# Designing a minibinder for a cytoplasmic protein

The target is a cytoplasmic protein, or possibly one domain of it.

Target sequence: MLPLSSAVWRRLQRSPFRRRFQLSDAEWHYLQTKGWPQVLNHARDFIDTRLAPARISYDGRQTPMRGHPVFVAQHATATCCRSCLEKWHHIPRGRALSGGEKLYILALLAHWLAAQTPR

Starting binder: MSRKSRAERRRELQREDEEGWRELGEVLNEGARLFALLESTSDEEVKRRLSAALDELYRKAERILERHARQ

The predicted pose of the binder on its target:
């Protein structure tokens, strides 16, 4: 139950690039097999190691395009690199992410992945 | 008969997912409230305390995810 602004979801849905990201059958199977707690635990590790540092050696290339459900979710929610975080979420580059910013990113990923669950 | 069916195991995993999701959702909702307060305050001491509280919530989310993921 996430009280995230519907405005950011509308902006993402209006982006041709962002709205086309969907889990492949293999990525869906991975999510179902591992369960979303394990998958989100991987997301926390990716946030801490690939996004949070003040400086990133591979700017703009921090997140693979596919393979892990979290990577797909990051591209769909524009949380895939520090430039996207600044443009889409107003989280400045040039400093380490705060705990609140990490939690915000985790909430976006959790919400997107939960919406991908079949009925 | 100690062996679980494929369908029975799938339902157990779904229940565990729902329980973990509810617990995590409570933390994320509280985080959203504190984050909004942090963005709306200009008092530096209040900002520091809200930031510390958000750090603690992130660690709580880590503990929740780790606990449920070990299954």
């Amino acid at each position: 139950m996430l009280p995230l602004s519907s405005a950011v979801w509308r902006r993402l849905q209006r982006s041709p690039f962002r709205r086309r990201f969907q889990l492949s059958d293999a990525e869906w199977h991975y999510l179902q097999t591992k369960g979303w707690p394990q998958v989100l635990n991987h997301a926390r590790d990716f946030i801490d190691t690939r996004l949070a540092p003040a400086r990133i050696s591979y700017d703009g290339r921090q997140t693979p395009m596919r393979g892990h459900p979290v990577f797909v979710a990051q591209h769909a929610t524009a949380t895939c690199c520090r430039s996207c975080l600044e443009k889409w979420h107003h989280i400045p580059r040039g400093r380490a992410l705060s705990g609140g910013e990490k939690l915000y990113i985790l909430a976006l990923l959790a919400h997107w992945l939960a919406a991908q669950t079949p009925r | 008969m100690s062996r679980k069916s494929r369908a029975e195991r799938r339902r157990e995993l779904q229940r565990e997912d729902e329980e973990g999701w509810r617990e995590l959702g409570e933390v994320l909702n509280e985080g959203a409230r504190l984050f909004a307060l942090l963005e709306s305050t200009s008092d530096e001491e209040v900002k520091r305390r809200l930031s510390a509280a958000l750090d603690e919530l992130y660690r709580k989310a880590e503990r929740i995810l780790e606990r449920h993921a070990r299954q």

Every structure and outcome here is a computed prediction, and none is a laboratory measurement.

## Candidate 1

Q: What does L65Y do to the starting binder?

A: Predicted affinity decreases sharply. Leu65, on the binder's second helix, nestles against target Pro37, Leu40 and Asn41. With tyrosine there, no reliable binding pose emerges, perhaps because the ring is too bulky for this site.

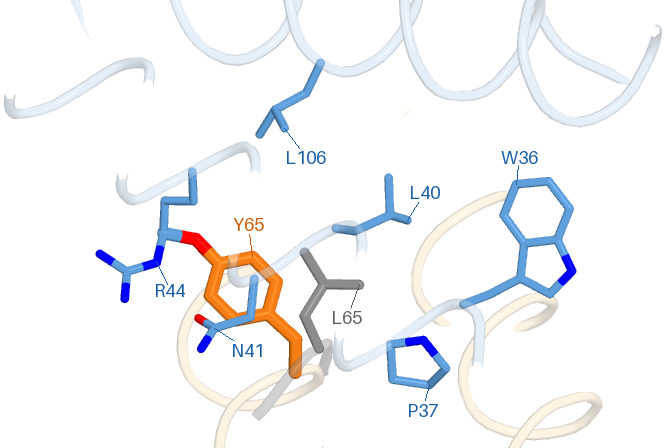
L65Y near target Pro37, Leu40 and Asn41, with the old side chain gray, the new one orange and target residues blue. The close-ups each come from a single predicted structure, whose polar contacts are dashed; the text follows the consensus of the predictions, so the two can differ.

## Candidate 2

Q: How does the binder fare with L24Y and L65I?

A: It is strongly disfavored by the calculation, and its placement becomes uncertain. Leu24, on the binder's first helix, originally touches target Trp36. Either a larger ring there or isoleucine's different branching at 65 could spoil the fit.

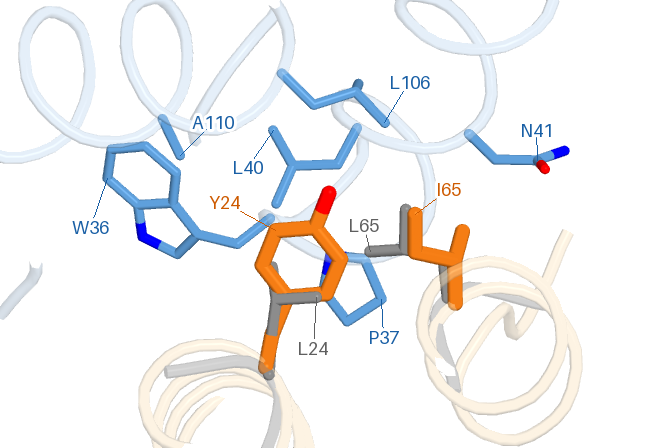
L24Y and L65I near target Trp36, Pro37 and Leu40.

## Candidate 3

Q: What follows from L54Q and E62I on the second helix?

A: Predicted binding is essentially unchanged. Gln54 rests against target Gly100, as leucine does. Ile62 still touches target Arg44 but gives up both glutamate's salt bridge to it and the like-charge encounter with target Asp48, effects that may cancel. The starting design remains the current lead.

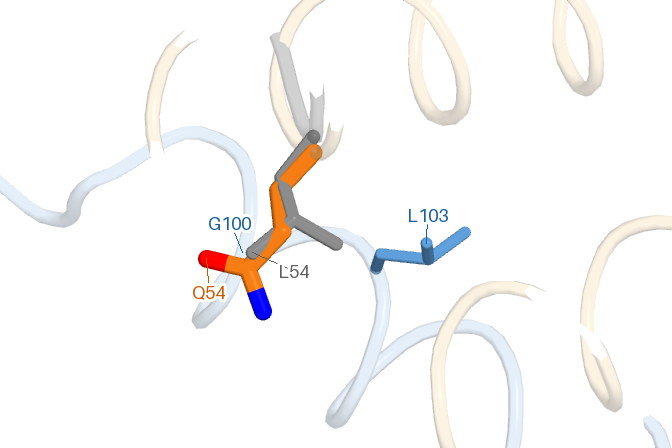
L54Q beside target Gly100 and Leu103.

## Candidate 4

Q: What about combining D17N, D43S, D55E and E62I?

A: The modelled interface holds steady, and nothing is carried forward. Binder residues 17 and 55 keep their hydrogen bonds to target Trp36 and Gly99, respectively, while loop position 43 has no lasting contact either way. Losing the salt bridge at 62 again appears tolerable.

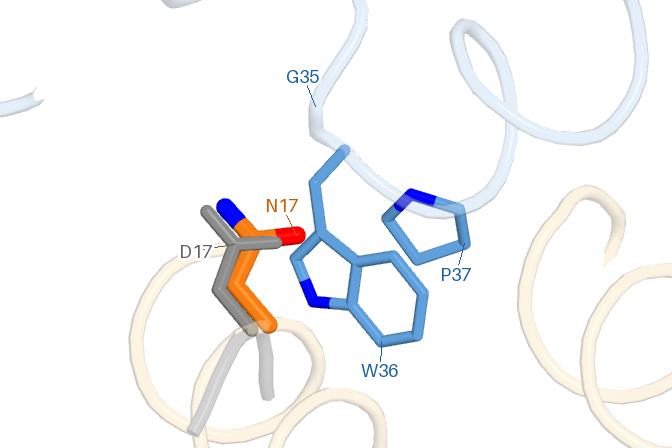
D17N beside target Gly35, Trp36 and Pro37.

## Candidate 5

Q: How do L24A, L54N, D55S and L65M perform together?

A: Predicted binding is greatly reduced, with no dependable pose. The original residues reach target Trp36, Gly100, Gly99 and the Leu40 patch, so several contacts are at stake. Every replacement of Leu65 so far accompanies a large decline, although only tyrosine is tested alone.

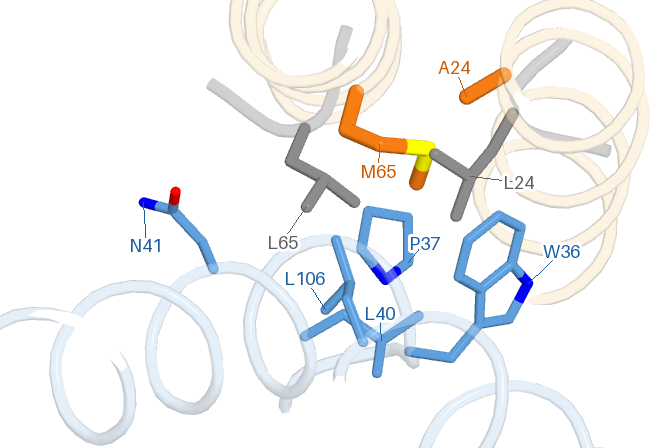
L24A and L65M, overlaid on the earlier design's pose, near target Trp36 and Leu40.

## Candidate 6

Q: What is the effect of Y58H?

A: Predicted affinity increases, making this the current lead. Tyr58, on the second helix, touches target Arg44, Lys102 and Leu103 and hydrogen-bonds to Asp48. Histidine keeps Lys102 and Leu103, leaves Arg44 and Asp48, and reaches Gly99.

The smaller ring may let the binder settle differently. Its Leu28 gains target Leu106, its Phe35 gains Ile91, and its Leu65 forms a backbone hydrogen bond to Asn41, though some other contacts lapse.

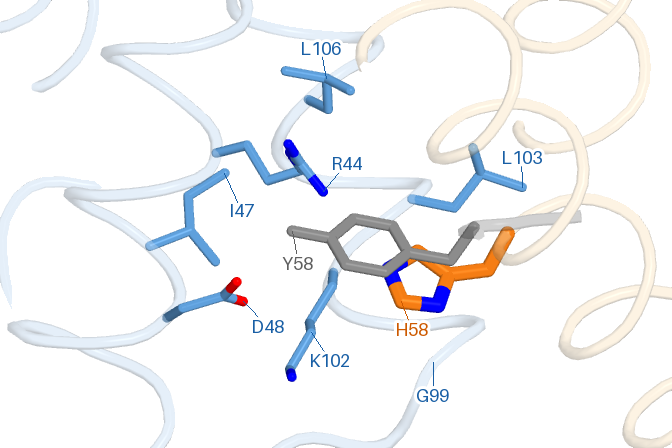
Y58H among target Arg44, Asp48, Gly99, Lys102 and Leu103.

## Candidate 7

Q: What happens with L13R and E66D?

A: Predicted binding is improved, and both mutations join the current lead. Binder position 13 has no lasting target contact before or after, and the shorter Asp66 preserves glutamate's salt bridge to target Arg44. The contacts do not explain the gain.

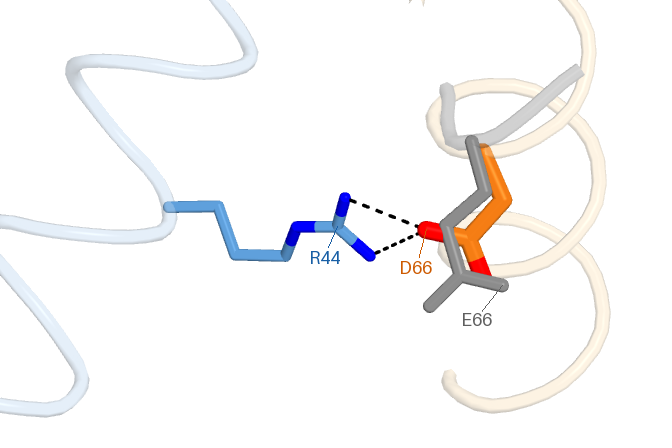
E66D beside target Arg44.

## Candidate 8

Q: How does the pairing of W21F and H68I turn out?

A: The modelled interface deteriorates. On the first helix, Phe21 keeps tryptophan's contacts with target Trp36 and Leu40 but trades Met1 for Pro37. On the second, Ile68 retains target Pro37 but loses Trp36. Binder Asp17 and Leu24 also lose Trp36, so poorer coverage of that ring may be responsible.

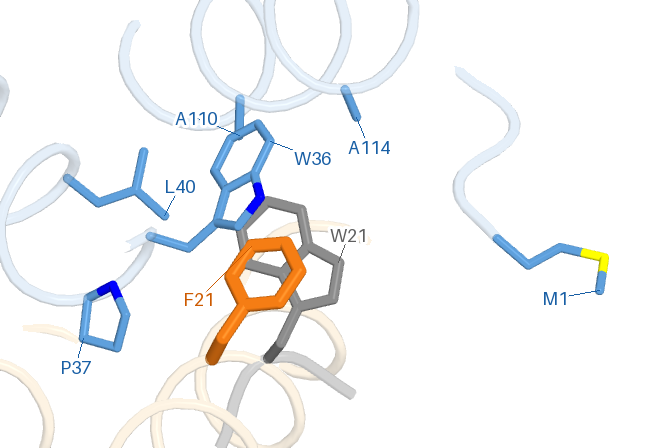
W21F near target Met1, Trp36, Pro37 and Leu40.

## Candidate 9

Q: What do A69P and R70E do in the binder's tail?

A: Predicted affinity decreases. Pro69 gains a backbone hydrogen bond to target Gln38, where alanine only grazes Asn41. Unlike arginine, Glu70 makes steady contact, touching target His42, but it also brings negative charge near Asp45. That repulsion or proline's rigidity could outweigh the new contacts.

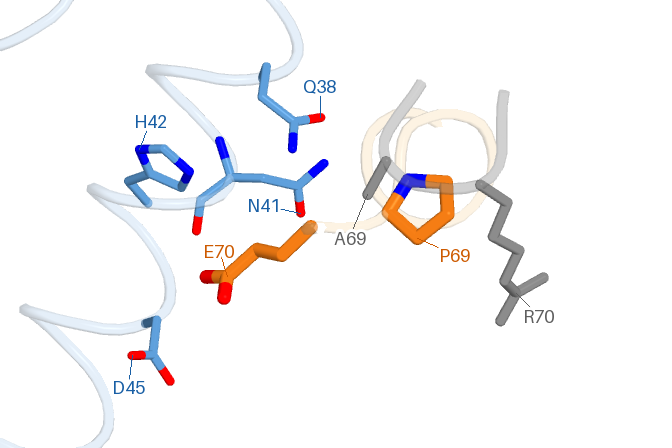
A69P and R70E near target Gln38, His42 and Asp45, with the old binder overlaid on the new pose.

## Candidate 10

Q: What comes of L28E, N29S, F35Q and D55S?

A: This candidate is expected to be a much weaker binder, and it finds no convincing pose. In the current lead, Leu28 covers target Leu103, Leu106 and Ala107, while Phe35 meets Ile91, Glu101 and Tyr104. Polar replacements plausibly suit these largely nonpolar patches poorly. The serines may also disturb the hydrogen bonds from binder Asn29 and Asp55 to the target backbone.

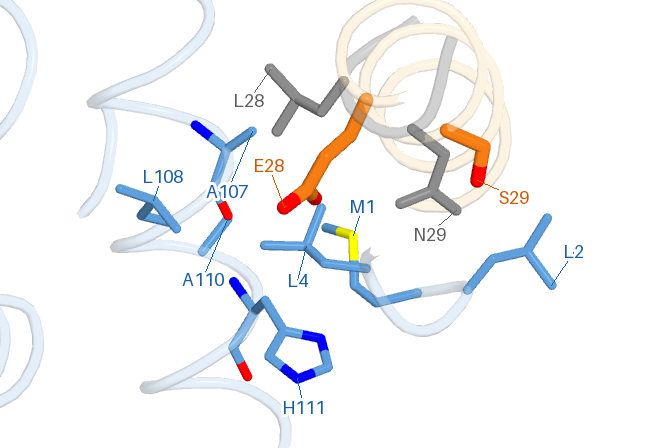
L28E and N29S, overlaid on the earlier design's pose, near target Leu2, Ala107 and Ala110.

## Candidate 11

Q: What is the result of L28M with E62G?

A: The pair is disfavored by the calculation. Met28 keeps target Leu106 and Ala107 but shifts from Leu103 to Ala110. Gly62 removes the like charge near target Asp48, yet only skims Arg44, and binder Leu65 loses Asn41. Glycine may loosen the second helix, though neither mutation is isolated.

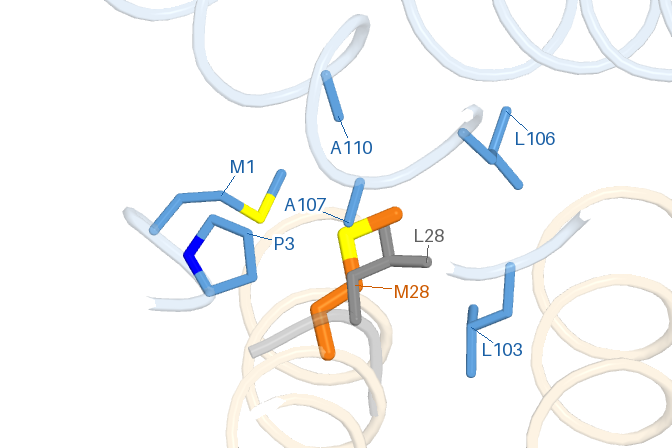
L28M near target Leu103, Leu106, Ala107 and Ala110.

## Candidate 12

Q: How does the design respond to D17I, W21I, L57V and H58V?

A: Predicted binding is reduced by a wide margin. Ile17 touches target Trp36 without the earlier backbone hydrogen bond, Ile21 loses target Met1 and Leu40, and Val58 loses target Lys102. Position 57 hardly reaches target Leu103 either way. Replacing two rings with small branched side chains probably leaves gaps.

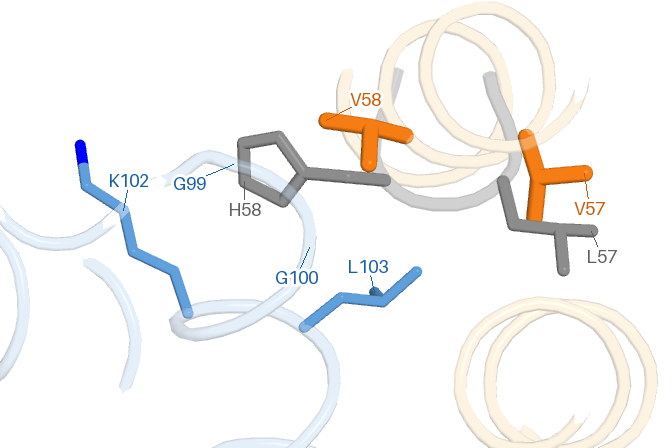
L57V and H58V near target Gly99, Lys102 and Leu103.

## Candidate 13

Q: What do W21Y, L28I, N29F and E39N bring?

A: The modelled interface deteriorates markedly. Tyr21 keeps only target Trp36, and Ile28 loses target Leu103. Phe29 exchanges a hydrogen bond to the target's Leu2 backbone for contact with Pro3 and Ala107, while Asn39 loses a faint touch on target His90. These losses along the first helix may add up.

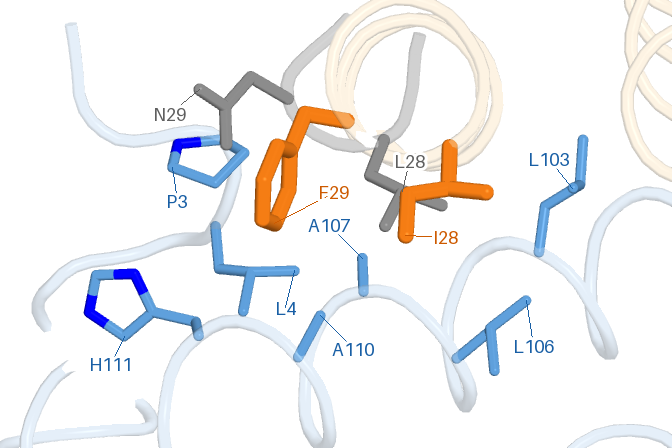
L28I and N29F near target Pro3, Leu103, Leu106 and Ala107.

## Candidate 14

Q: Where do W21Q and H68Y take the design?

A: Predicted affinity decreases. Gln21 touches target Trp36 but loses Met1 and Leu40. Tyr68 keeps target Pro37 and gains a backbone hydrogen bond to Gln38, but leaves Trp36. As in candidate 8, binder Asp17 and Leu24 lose Trp36 too, suggesting that Trp21, His68 or both help organize this patch.

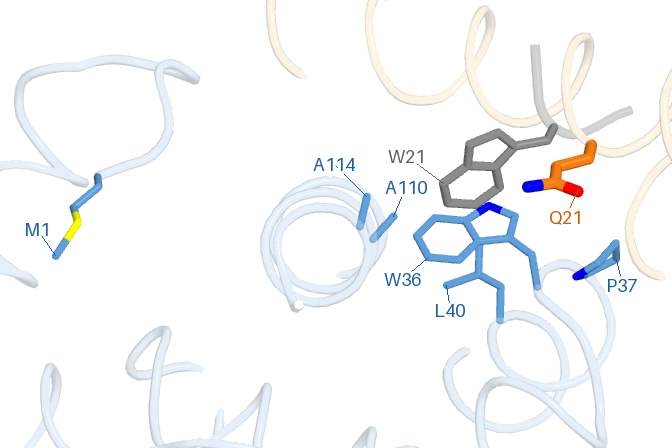
W21Q near target Met1, Trp36 and Leu40.

## Candidate 15

Q: What does N29I do on its own?

A: The result is expected to be a weaker binder. Isoleucine still touches target Leu2, but its side chain cannot make asparagine's hydrogen bond to that residue's backbone. This is the likely cost, since no other contact changes.

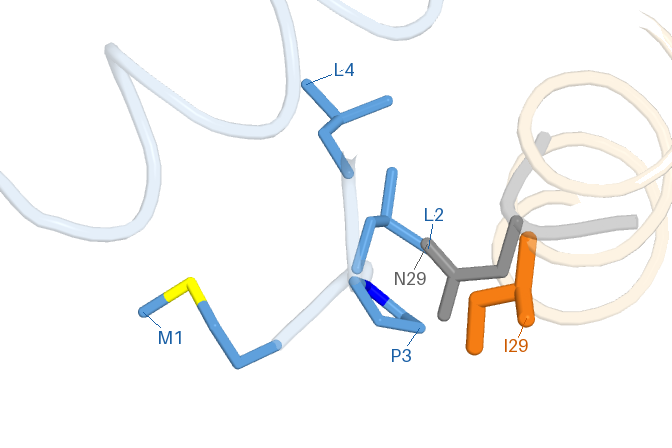
N29I beside target Met1, Leu2, Pro3 and Leu4.

## Candidate 16

Q: How do D17N, G20L, E39Q and E62N act together?

A: They are favored by the calculation, and all four enter the current lead. Asn17 lies against target Trp36 and hydrogen-bonds to its backbone. Leu20 covers target Trp36 and Pro37, where glycine offers almost nothing. Gln39 turns a faint contact into hydrogen bonds with the backbone of target His89 and His90. Asn62 hydrogen-bonds to target Arg44 and removes the like charge near Asp48.

Binder Arg13 now engages target Gln32 and Thr33, while binder Leu24 loses Trp36. Added packing and hydrogen bonding plausibly explain the gain, but no single mutation can take the credit.

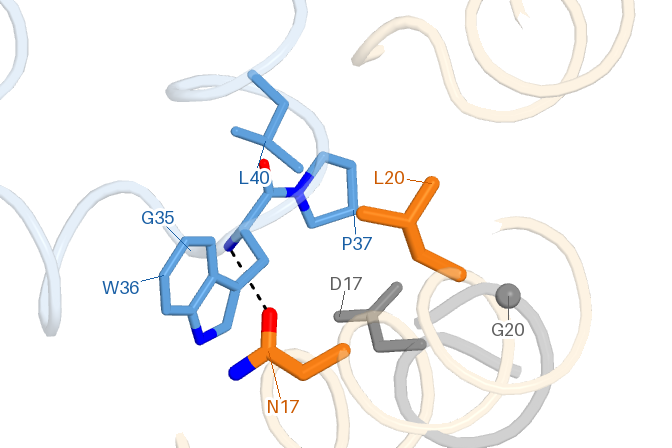
D17N and G20L beside target Gly35, Trp36, Pro37 and Leu40.

## Candidate 17

Q: What is the outcome of S5T, W21F, N62V and A69P?

A: Predicted binding is reduced. Phe21 keeps target Trp36 but exchanges Leu40 and Ala110 for Ala114. Val62 touches target Arg44 without hydrogen bonds, and binder Arg13 loses target Gln32 and Thr33. These losses seem likelier causes than Thr5, which has no lasting contact, or Pro69, which only brushes the target.

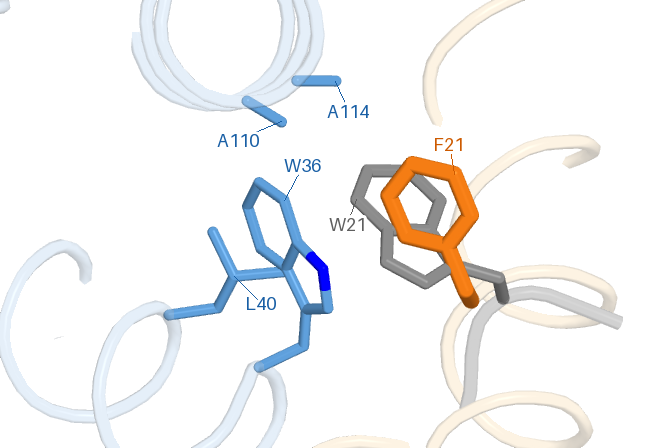
W21F near target Trp36, Leu40, Ala110 and Ala114.

## What this target wants from a binder

Candidate 16 is the best design overall, with a confidently modelled interface and much stronger predicted binding than the start. It carries L13R, D17N, G20L, E39Q, Y58H, E62N and E66D.

Final binder: MSRKSRAERRRERQRENEELWRELGEVLNEGARLFALLQSTSDEEVKRRLSAALDELHRKANRILDRHARQ

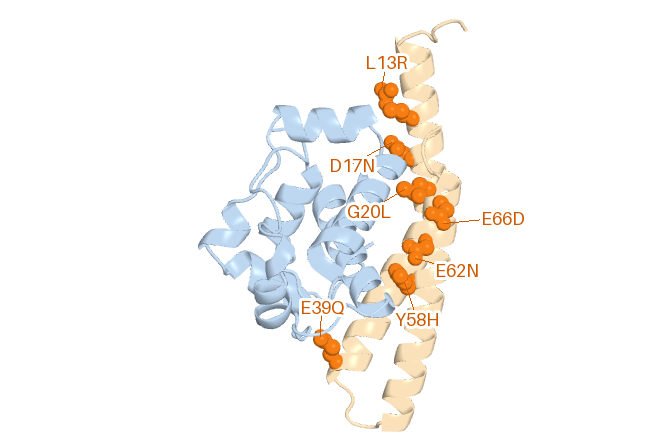
The final complex, with the target pale blue, the binder pale orange and side chains that differ from the start as orange spheres.

The predictions favor nonpolar coverage of target Trp36, Pro37 and Leu40, supplied by binder Leu20, Trp21 and Leu65 with help from His68. They also favor keeping binder Leu28 against target Leu106 and Ala107, and binder Phe35 against target Ile91 and Tyr104. At binder position 58, histidine is preferred to tyrosine beside target Gly99, Lys102 and Leu103.

Around these patches, the favored design uses polar side chains. Its Arg13, Asn17 and Gln39 hydrogen-bond to the target backbone, while its Asn62 and Asp66 engage target Arg44. Binder position 29 prefers asparagine to isoleucine, although its hydrogen bond is absent from the final model.

The calculations argue against tyrosine at binder position 65. More tentatively, because these changes come in combinations, they discourage other replacements of Leu65 or Trp21, polar residues at 28 and 35, glycine at 62, and negative charge near target Asp45 or Asp48.